# How an antibody Fv fits a turn on PqqD

A glycine sits at the centre of this site on coenzyme PQQ synthesis protein D (PqqD) from Actinomycetes. It has no side chain to cover its backbone, and it lies just past a Glu-Arg-Ser turn that links two strands.

Target sequence: MNRLRDDVSLCVTADGTILLDERSGRYWQLNTTGAEILTALLDGVAEDEVVRRLTETRPVSRERAAADVADLLAQLARADLFKAS

Starting Fv: VH: QVQLVQSGAEVKKPGASVKVSCKAFGYTFTDDAIHWVRQAPGQGLEWVGWINPVLDKTNYAQKFQGRVTMTRDTSISTAYMELSRLRSDDTAVYYCARIYGDIEGLDIWGQGTMVTVSS VL: DIQMTQSPSSVSASVGDRVTIACRASESVSSNLNWYQQRPGKAPQLLIYAASNLHSGVPSRFSGSGSGTDFTLTINSLQPEDFATYYCQQDRATPWTFGGGTKLEIK

Predicted complex (target, then binder):
């Protein structure tokens, strides 16, 4: 389920993936892990499946992968990038 | 010290254009968007729009669409706002400003550039 | 566009007084509401962001409250440097819009 506001966009650049808030022009640079997490979640992949995929593609524990997913979601919420509830 | 420094005052005739510059100091220019806000003499504040220097994307208030152009030159850490077909009611101080860090408000402002449009 | 209405448009007060300034949005802006102080001849300075968060370096006598459509800036124990014009501003939707301002004058 895509929970990002309609005026938030992903922009792929030569240097990585950027989230752009079109209200303010603010942007966030995602590292490779963050971009992978966010892309999967936007494609409708469940959080625990995203965690599993990270453990299969990276030298990380399940606990660390779960923390990385939670950290990304918390950062997006603090940045007001989600749809209003 | 984070700072925005703007070009000097301008006097223009109706129908002309003006280009105001805003040079950034003390931070990486490409980290944040630059907003433009104007204030007519004795009046309140009016948002003009923003430019994102990394993505070279802009968002203009509808009132200025077709008359305003925001550009930047990242090699000299400078943003520009050009306003064309000037009218007397464009007389205002024009500010550049930015959001710094995780603050949601405009917390770093330039000193302002007075643009006077008179015949 | 979201219209922001400030009241009063001006207020006279004395050093030591408590002043409240109201800001009403024409539709909900959630907590996307900032307050600015502008001294004569100077650029605005951010006081409060996200309705209630004090910007760094702003004295604790300033506070903000509200959400949705109704917001208040409160200044406790006015100081001489507080005599200025105050603006609210919503950043919920473009175009960003400001209130008409409240001029706070010394009595």
């Amino acid at each position: 389920m895509n929970r990002l506001r309609d005026d938030v966009s992903l922009c792929v650049t030569a240097d990585g993936t950027i989230l752009l808030d079109e209200r303010s022009g603010r942007y966030w640079q995602l590292n490779t892990t963050g971009a992978e997490i966010l892309t999967a979640l936007l494609d409708g992949v469940a959080e625990d499946e995203v965690v599993r995929r990270l453990t299969e593609t990276r030298p990380v524990s399940r606990e660390r992968a779960a923390a990385d997913v939670a950290d990304l979601l918390a950062q997006l919420a603090r940045a007001d990038l989600f749809k209003a509830s | 010290q984070v700072q925005l420094v703007q070009s000097g005052a301008e006097v223009k005739k109706p129908g002309a254009s003006v280009k105001v510059s805003c040079k950034a100091f003390g931070y990486t220019f490409t980290d944040d968007a630059i907003h433009w806000v104007r204030q007519a003499p004795g009046q309140g504040l009016e948002w003009v729009g923003w430019i994102n220097p990394v993505l070279d994307k802009t968002n203009y208030a509808q009132k200025f669409q077709g008359r305003v152009t925001m550009t930047r030159d990242t090699s000299i850490s400078t943003a520009y706002m050009e306003l064309s077909r000037l009218r007397s009611d464009d007389t205002a101080v024009y500010y550049c400003a930015r959001i710094y860090g995780d603050i949601e408000g405009l917390d770093i402002w330039g000193q302002g550039t007075m643009v006077t449009v008179s015949s | 566009d979201i219209q922001m209405t400030q009241s009063p448009s001006s207020v006279s007060a004395s050093v030591g007084d408590r002043v409240t300034i109201a800001c009403r949005a024409s539709e909900s802006v959630s907590s996307n509401l900032n307050w600015y102080q502008q001294r004569p001849g100077k650029a605005p300075q951010l006081l409060i962001y996200a309705a209630s968060n004090l910007h760094s370096g702003v004295p604790s006598r300033f506070s903000g409250s509200g959400s949705g459509t109704d917001f208040t800036l409160t200044i406790n124990s006015l100081q001489p440097e507080d005599f200025a014009t105050y603006y609210c501003q919503q950043d919920r939707a473009t175009p960003w819009t400001f209130g008409g301002g409240t001029k706070l004058e010394i009595k």

All structures and binding effects described here are inferred by computation, and none is observed in an experiment. Antibody residues are marked HC (heavy chain) or LC (light chain) and numbered sequentially along each chain. Each candidate makes one edit to the template, meaning the best design so far.

## The centre of the interface

The first candidate, HC I99Y in CDR-H3, is predicted to strengthen binding, and it becomes the template. The isoleucine rests against target R26 alone, while the tyrosine keeps that contact and also reaches target S24. A flat ring is a good partner for arginine, and its extra reach probably lets it cover more of the turn.

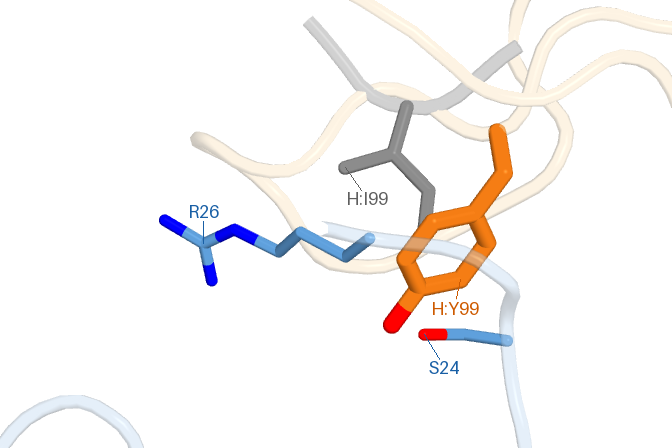
HC I99Y is shown with the old side chain in gray, the new one in orange, and target S24 and R26 in blue. In every panel, a dashed line is a polar contact in that particular model; the description keeps to bonds found in a majority of the models.

With HC W50R in CDR-H2, predicted affinity decreases sharply. The tryptophan lies across target L20 and the stretch from E22 to G25, hydrogen bonding to the backbone of E22 and R23. Arginine concentrates on target E22, where it adds a salt bridge, and the binding pose shifts. HC N52 and HC V54 find new contacts, but HC T30, A33 and H35 lose theirs with target Y27, G25 and S24. A charge pair seems a poor trade for a broad ring that seats the turn.

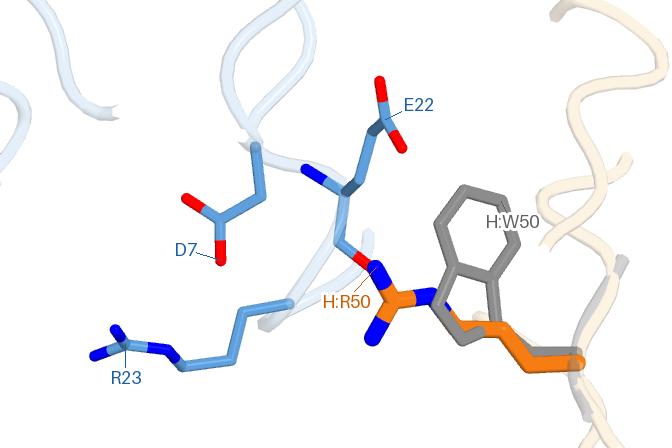
HC W50R is shown near target D7, E22 and R23, with the old binder laid onto the new pose.

LC W96Y, in CDR-L3, is predicted to be very harmful. Tyrosine preserves both the packing against target R23 and the hydrogen bond to its backbone, but gives up the tryptophan's contact with target S24. The smaller ring may leave this side of the turn poorly covered.

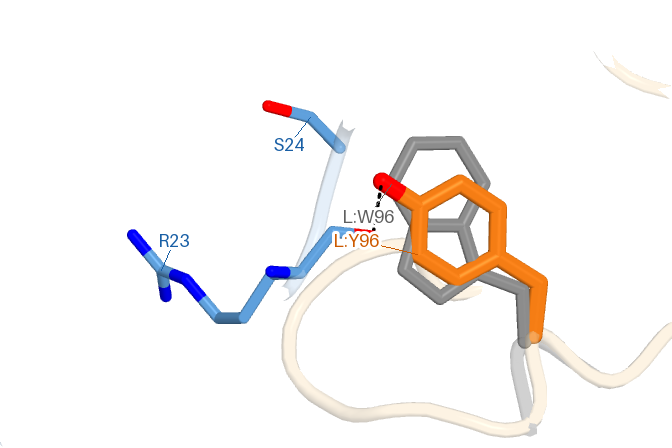
LC W96Y appears beside target R23 and S24.

In CDR-H1, HC A33L is predicted to weaken binding greatly. The alanine's methyl group sits against target G25, whereas the leucine variant cannot be placed reliably on the target. Glycine lets a partner come very close, so the likely problem is a lack of room for anything as large as leucine.

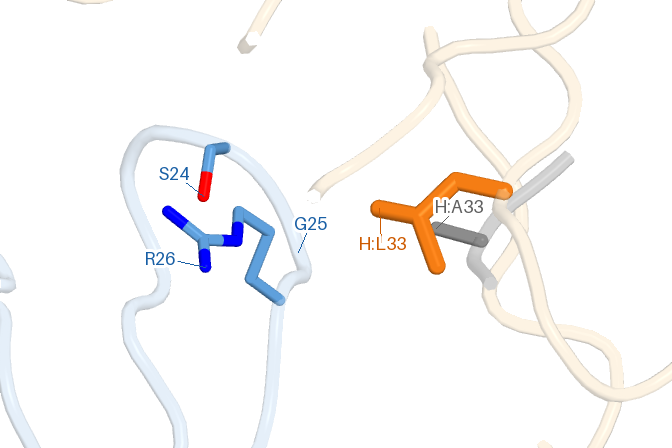
HC A33L is drawn with target S24, G25 and R26.

## The light-chain edge

LC R92N in CDR-L3 is predicted to be harmless but brings no clear gain, so the template keeps its arginine. That arginine puts a positive charge near target R23. Asparagine removes the like-charge pairing and shows a backbone hydrogen bond to the same residue. Perhaps the repulsion costs little because two flexible arginines can turn toward solvent.

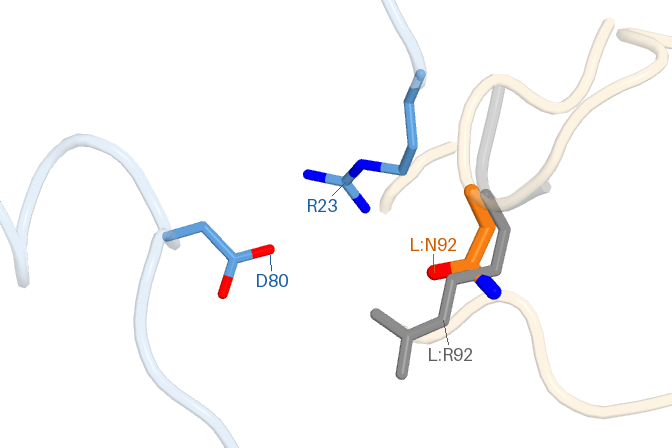
LC R92N is shown with target R23 and D80.

Next door, LC D91N leaves predicted affinity about the same and is not carried forward. Aspartate and asparagine both only graze target R23. A salt bridge appears elsewhere, between HC D102 and target R26, without any net benefit, so a new charge pair in a model is not enough to show an improvement.

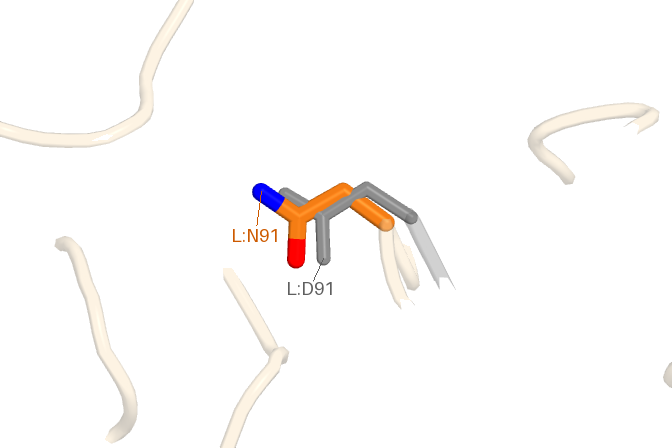
LC D91N is shown with no target residue close enough to be drawn.

## Heavy-chain contacts along the strands and turn

HC L55G, in CDR-H2, is predicted to be highly harmful. The leucine covers a hydrophobic patch formed by target C11, I18 and L20, and with glycine no dependable binding arrangement emerges. Removing the side chain presumably uncovers that patch and may also loosen the loop.

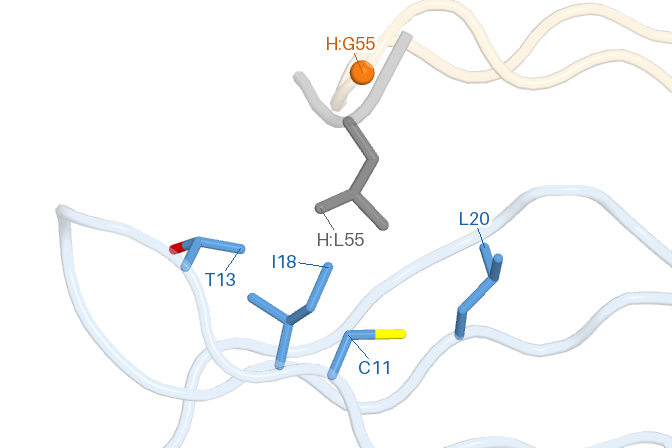
HC L55G appears with target C11, T13, I18 and L20.

At the same position, HC L55I is predicted to be harmless, with no advantage that would displace leucine from the template. Isoleucine still meets target I18 and L20, although it misses C11. This suggests that a nonpolar side chain over I18 and L20 matters more than its exact branching.

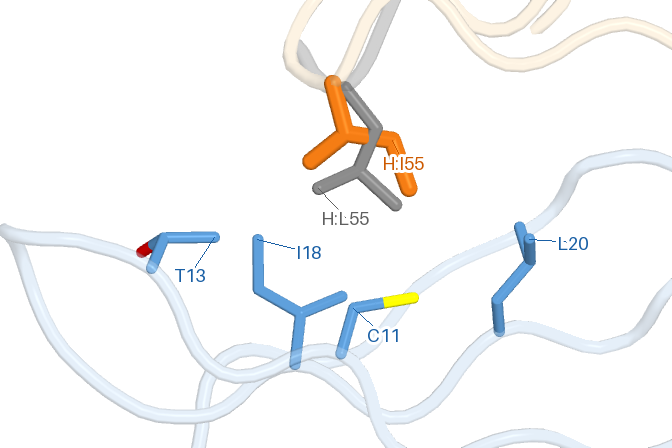
HC L55I is drawn against target C11, T13, I18 and L20.

Predicted affinity decreases with HC H35Q in CDR-H1. Histidine both hydrogen bonds to the backbone of target S24 and presses against that residue, while glutamine keeps only the bond. As at LC 96, a ring's fit against target S24 appears to add something that hydrogen bonding alone does not.

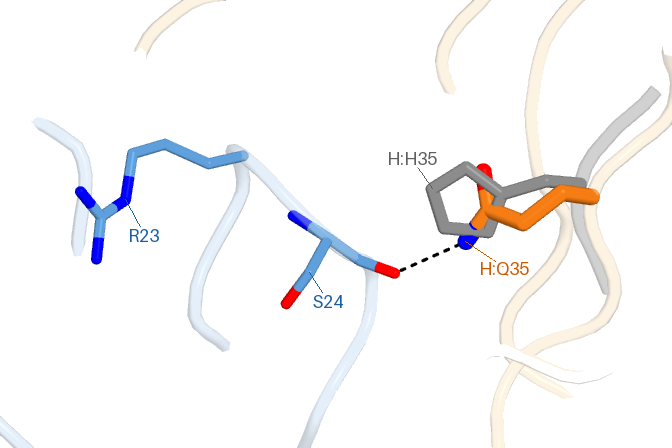
HC H35Q is shown next to target R23 and S24.

The CDR-H3 edit HC G101Y is predicted to weaken binding. Glycine makes a backbone hydrogen bond to target R26, and tyrosine retains it while adding packing against that arginine. The contacts therefore do not explain the loss.

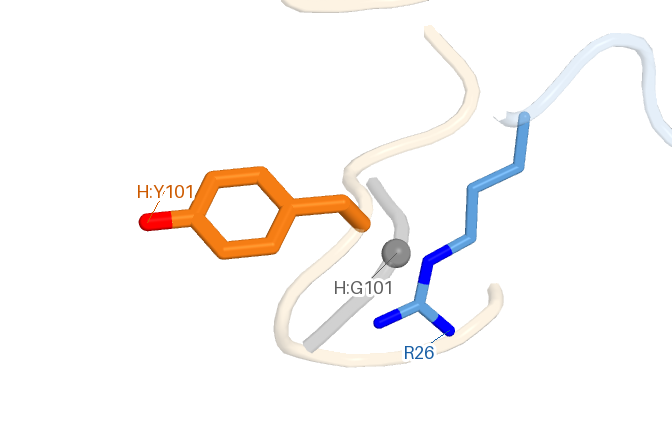
HC G101Y appears alongside target R26.

HC G101L is also predicted to be harmful. Leucine likewise keeps the backbone bond and leans on target R26, while HC W50 loses its packing against target R23. Since an aromatic and an aliphatic side chain both fare worse, the loop may depend on a backbone shape that glycine adopts more easily.

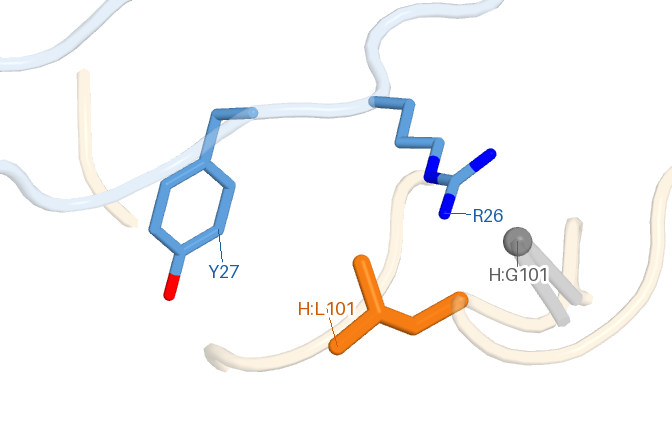
HC G101L is drawn with target R26 and Y27.

## Side-chain size and shape in CDR-H2 and CDR-H3

HC W50T produces a large decrease in predicted affinity. The tryptophan spans target L20 and the turn, whereas the threonine variant yields no trustworthy model of the complex. Neither this short polar residue nor the long, charged arginine can stand in, which points to the indole's combination of a wide surface and a hydrogen bond donor.

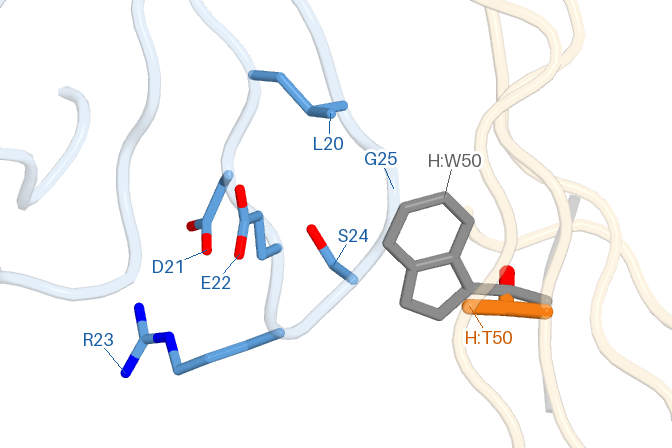
HC W50T is laid onto the earlier design's pose, with target L20, D21, E22, R23, S24 and G25.

For HC Y99F, predicted binding is essentially unchanged, and tyrosine stays in the template. Phenylalanine touches target S24 and R26 just as tyrosine does. The earlier gain over isoleucine thus seems to come from the ring, with little owed to the hydroxyl.

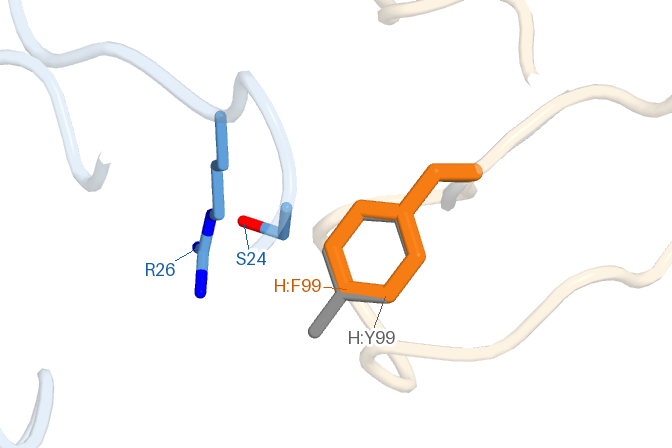
HC Y99F is shown beside target S24 and R26.

HC N52W in CDR-H2 is predicted to weaken binding severely. The asparagine lies against target L20 and hydrogen bonds to the backbone of target G25. With tryptophan, the antibody's placement becomes uncertain. A bulky ring probably cannot fit where the small amide approaches the target's main chain.

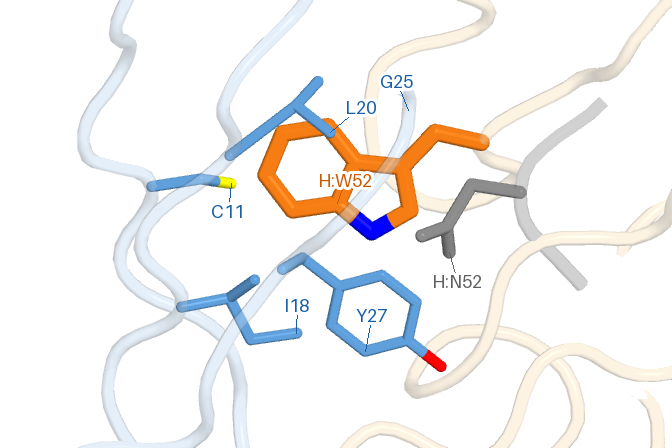
HC N52W appears among target C11, I18, L20, G25 and Y27.

With HC Y99W, predicted affinity decreases. Tryptophan holds on to target S24 but loses R26, which isoleucine, tyrosine and phenylalanine all contact. A single six-membered ring seems best shaped to touch both.

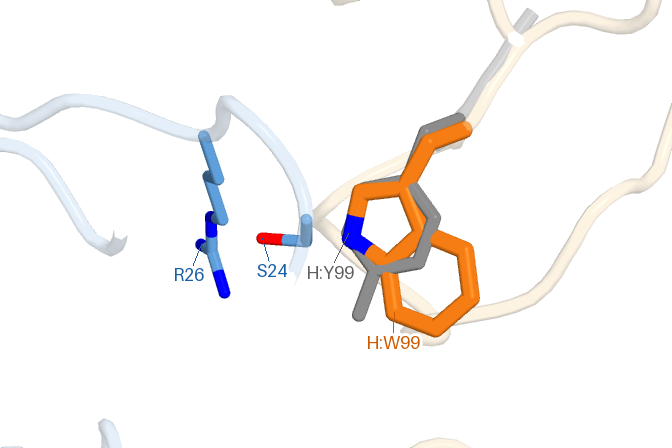
HC Y99W is drawn with target S24 and R26.

The candidate carrying HC L55K is predicted to bind far more weakly. Where leucine covers target C11, I18 and L20, lysine gives no convincing bound structure. Its charged tip would be costly to bury on that patch, which fits the preference for nonpolar bulk suggested by the glycine and isoleucine variants.

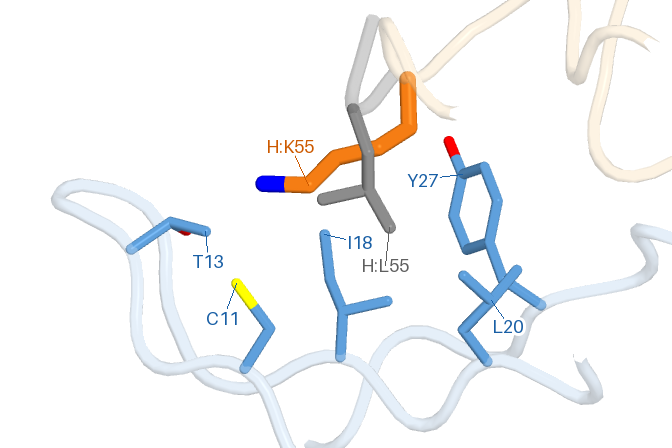
HC L55K is shown with target C11, T13, I18, L20 and Y27.

HC V54F in CDR-H2 is predicted to be very helpful, and it becomes the template. Valine touches only target Y27, while phenylalanine reaches both Y27 and I18. The ring plausibly extends the hydrophobic cover that HC L55 provides beside it. HC W50 loses its packing against target R23, apparently an affordable cost.

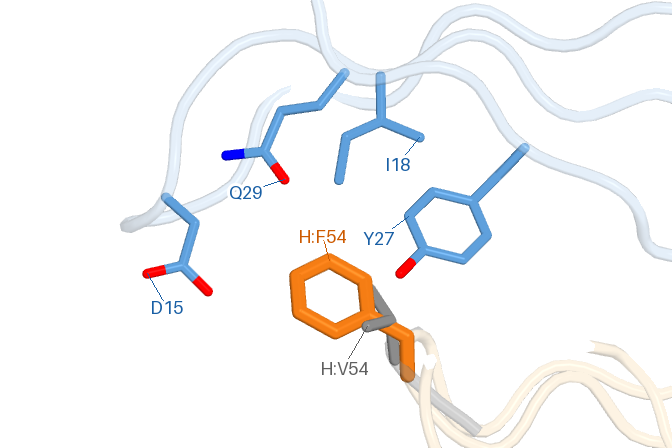
HC V54F appears with target D15, I18, Y27 and Q29.

## The whole interface

The best design overall carries HC I99Y and HC V54F, and its predicted binding is much stronger than that of the starting Fv.

Final Fv: VH: QVQLVQSGAEVKKPGASVKVSCKAFGYTFTDDAIHWVRQAPGQGLEWVGWINPFLDKTNYAQKFQGRVTMTRDTSISTAYMELSRLRSDDTAVYYCARYYGDIEGLDIWGQGTMVTVSS VL: DIQMTQSPSSVSASVGDRVTIACRASESVSSNLNWYQQRPGKAPQLLIYAASNLHSGVPSRFSGSGSGTDFTLTINSLQPEDFATYYCQQDRATPWTFGGGTKLEIK

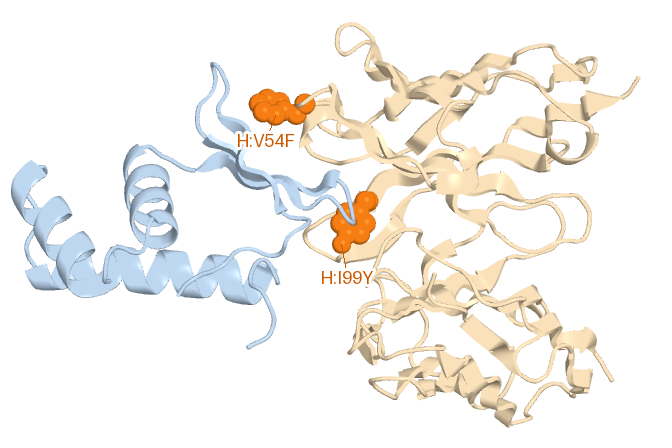
The final complex shows the target in pale blue and the binder in pale orange, with the edited side chains, HC F54 and HC Y99, as orange spheres.

The predictions favor a binder that wraps the target's E22 to G25 stretch and hydrogen bonds to its backbone. HC W50, HC H35 and LC W96 do both jobs with their rings, and every replacement tried at those positions lowers predicted affinity. Next to target G25, the preference is for compact residues, with a methyl at HC 33 and a small amide at HC 52.

On the strands, the models favor nonpolar cover. That means phenylalanine at HC 54 for target I18 and Y27, and leucine or isoleucine at HC 55 for target I18 and L20. Target S24 and R26 are best served by tyrosine or phenylalanine at HC 99, with glycine kept at HC 101. The final model also pairs HC E104 with target R26 and LC R92 with target D80, though no candidate isolates the value of those salt bridges.

Removing the charge at LC 91 or LC 92 makes little predicted difference. The predictions argue against bulk at HC 33, 52 or 101, tryptophan at HC 99, glycine or lysine at HC 55, and giving up a ring's packing against the turn, even when its hydrogen bond survives.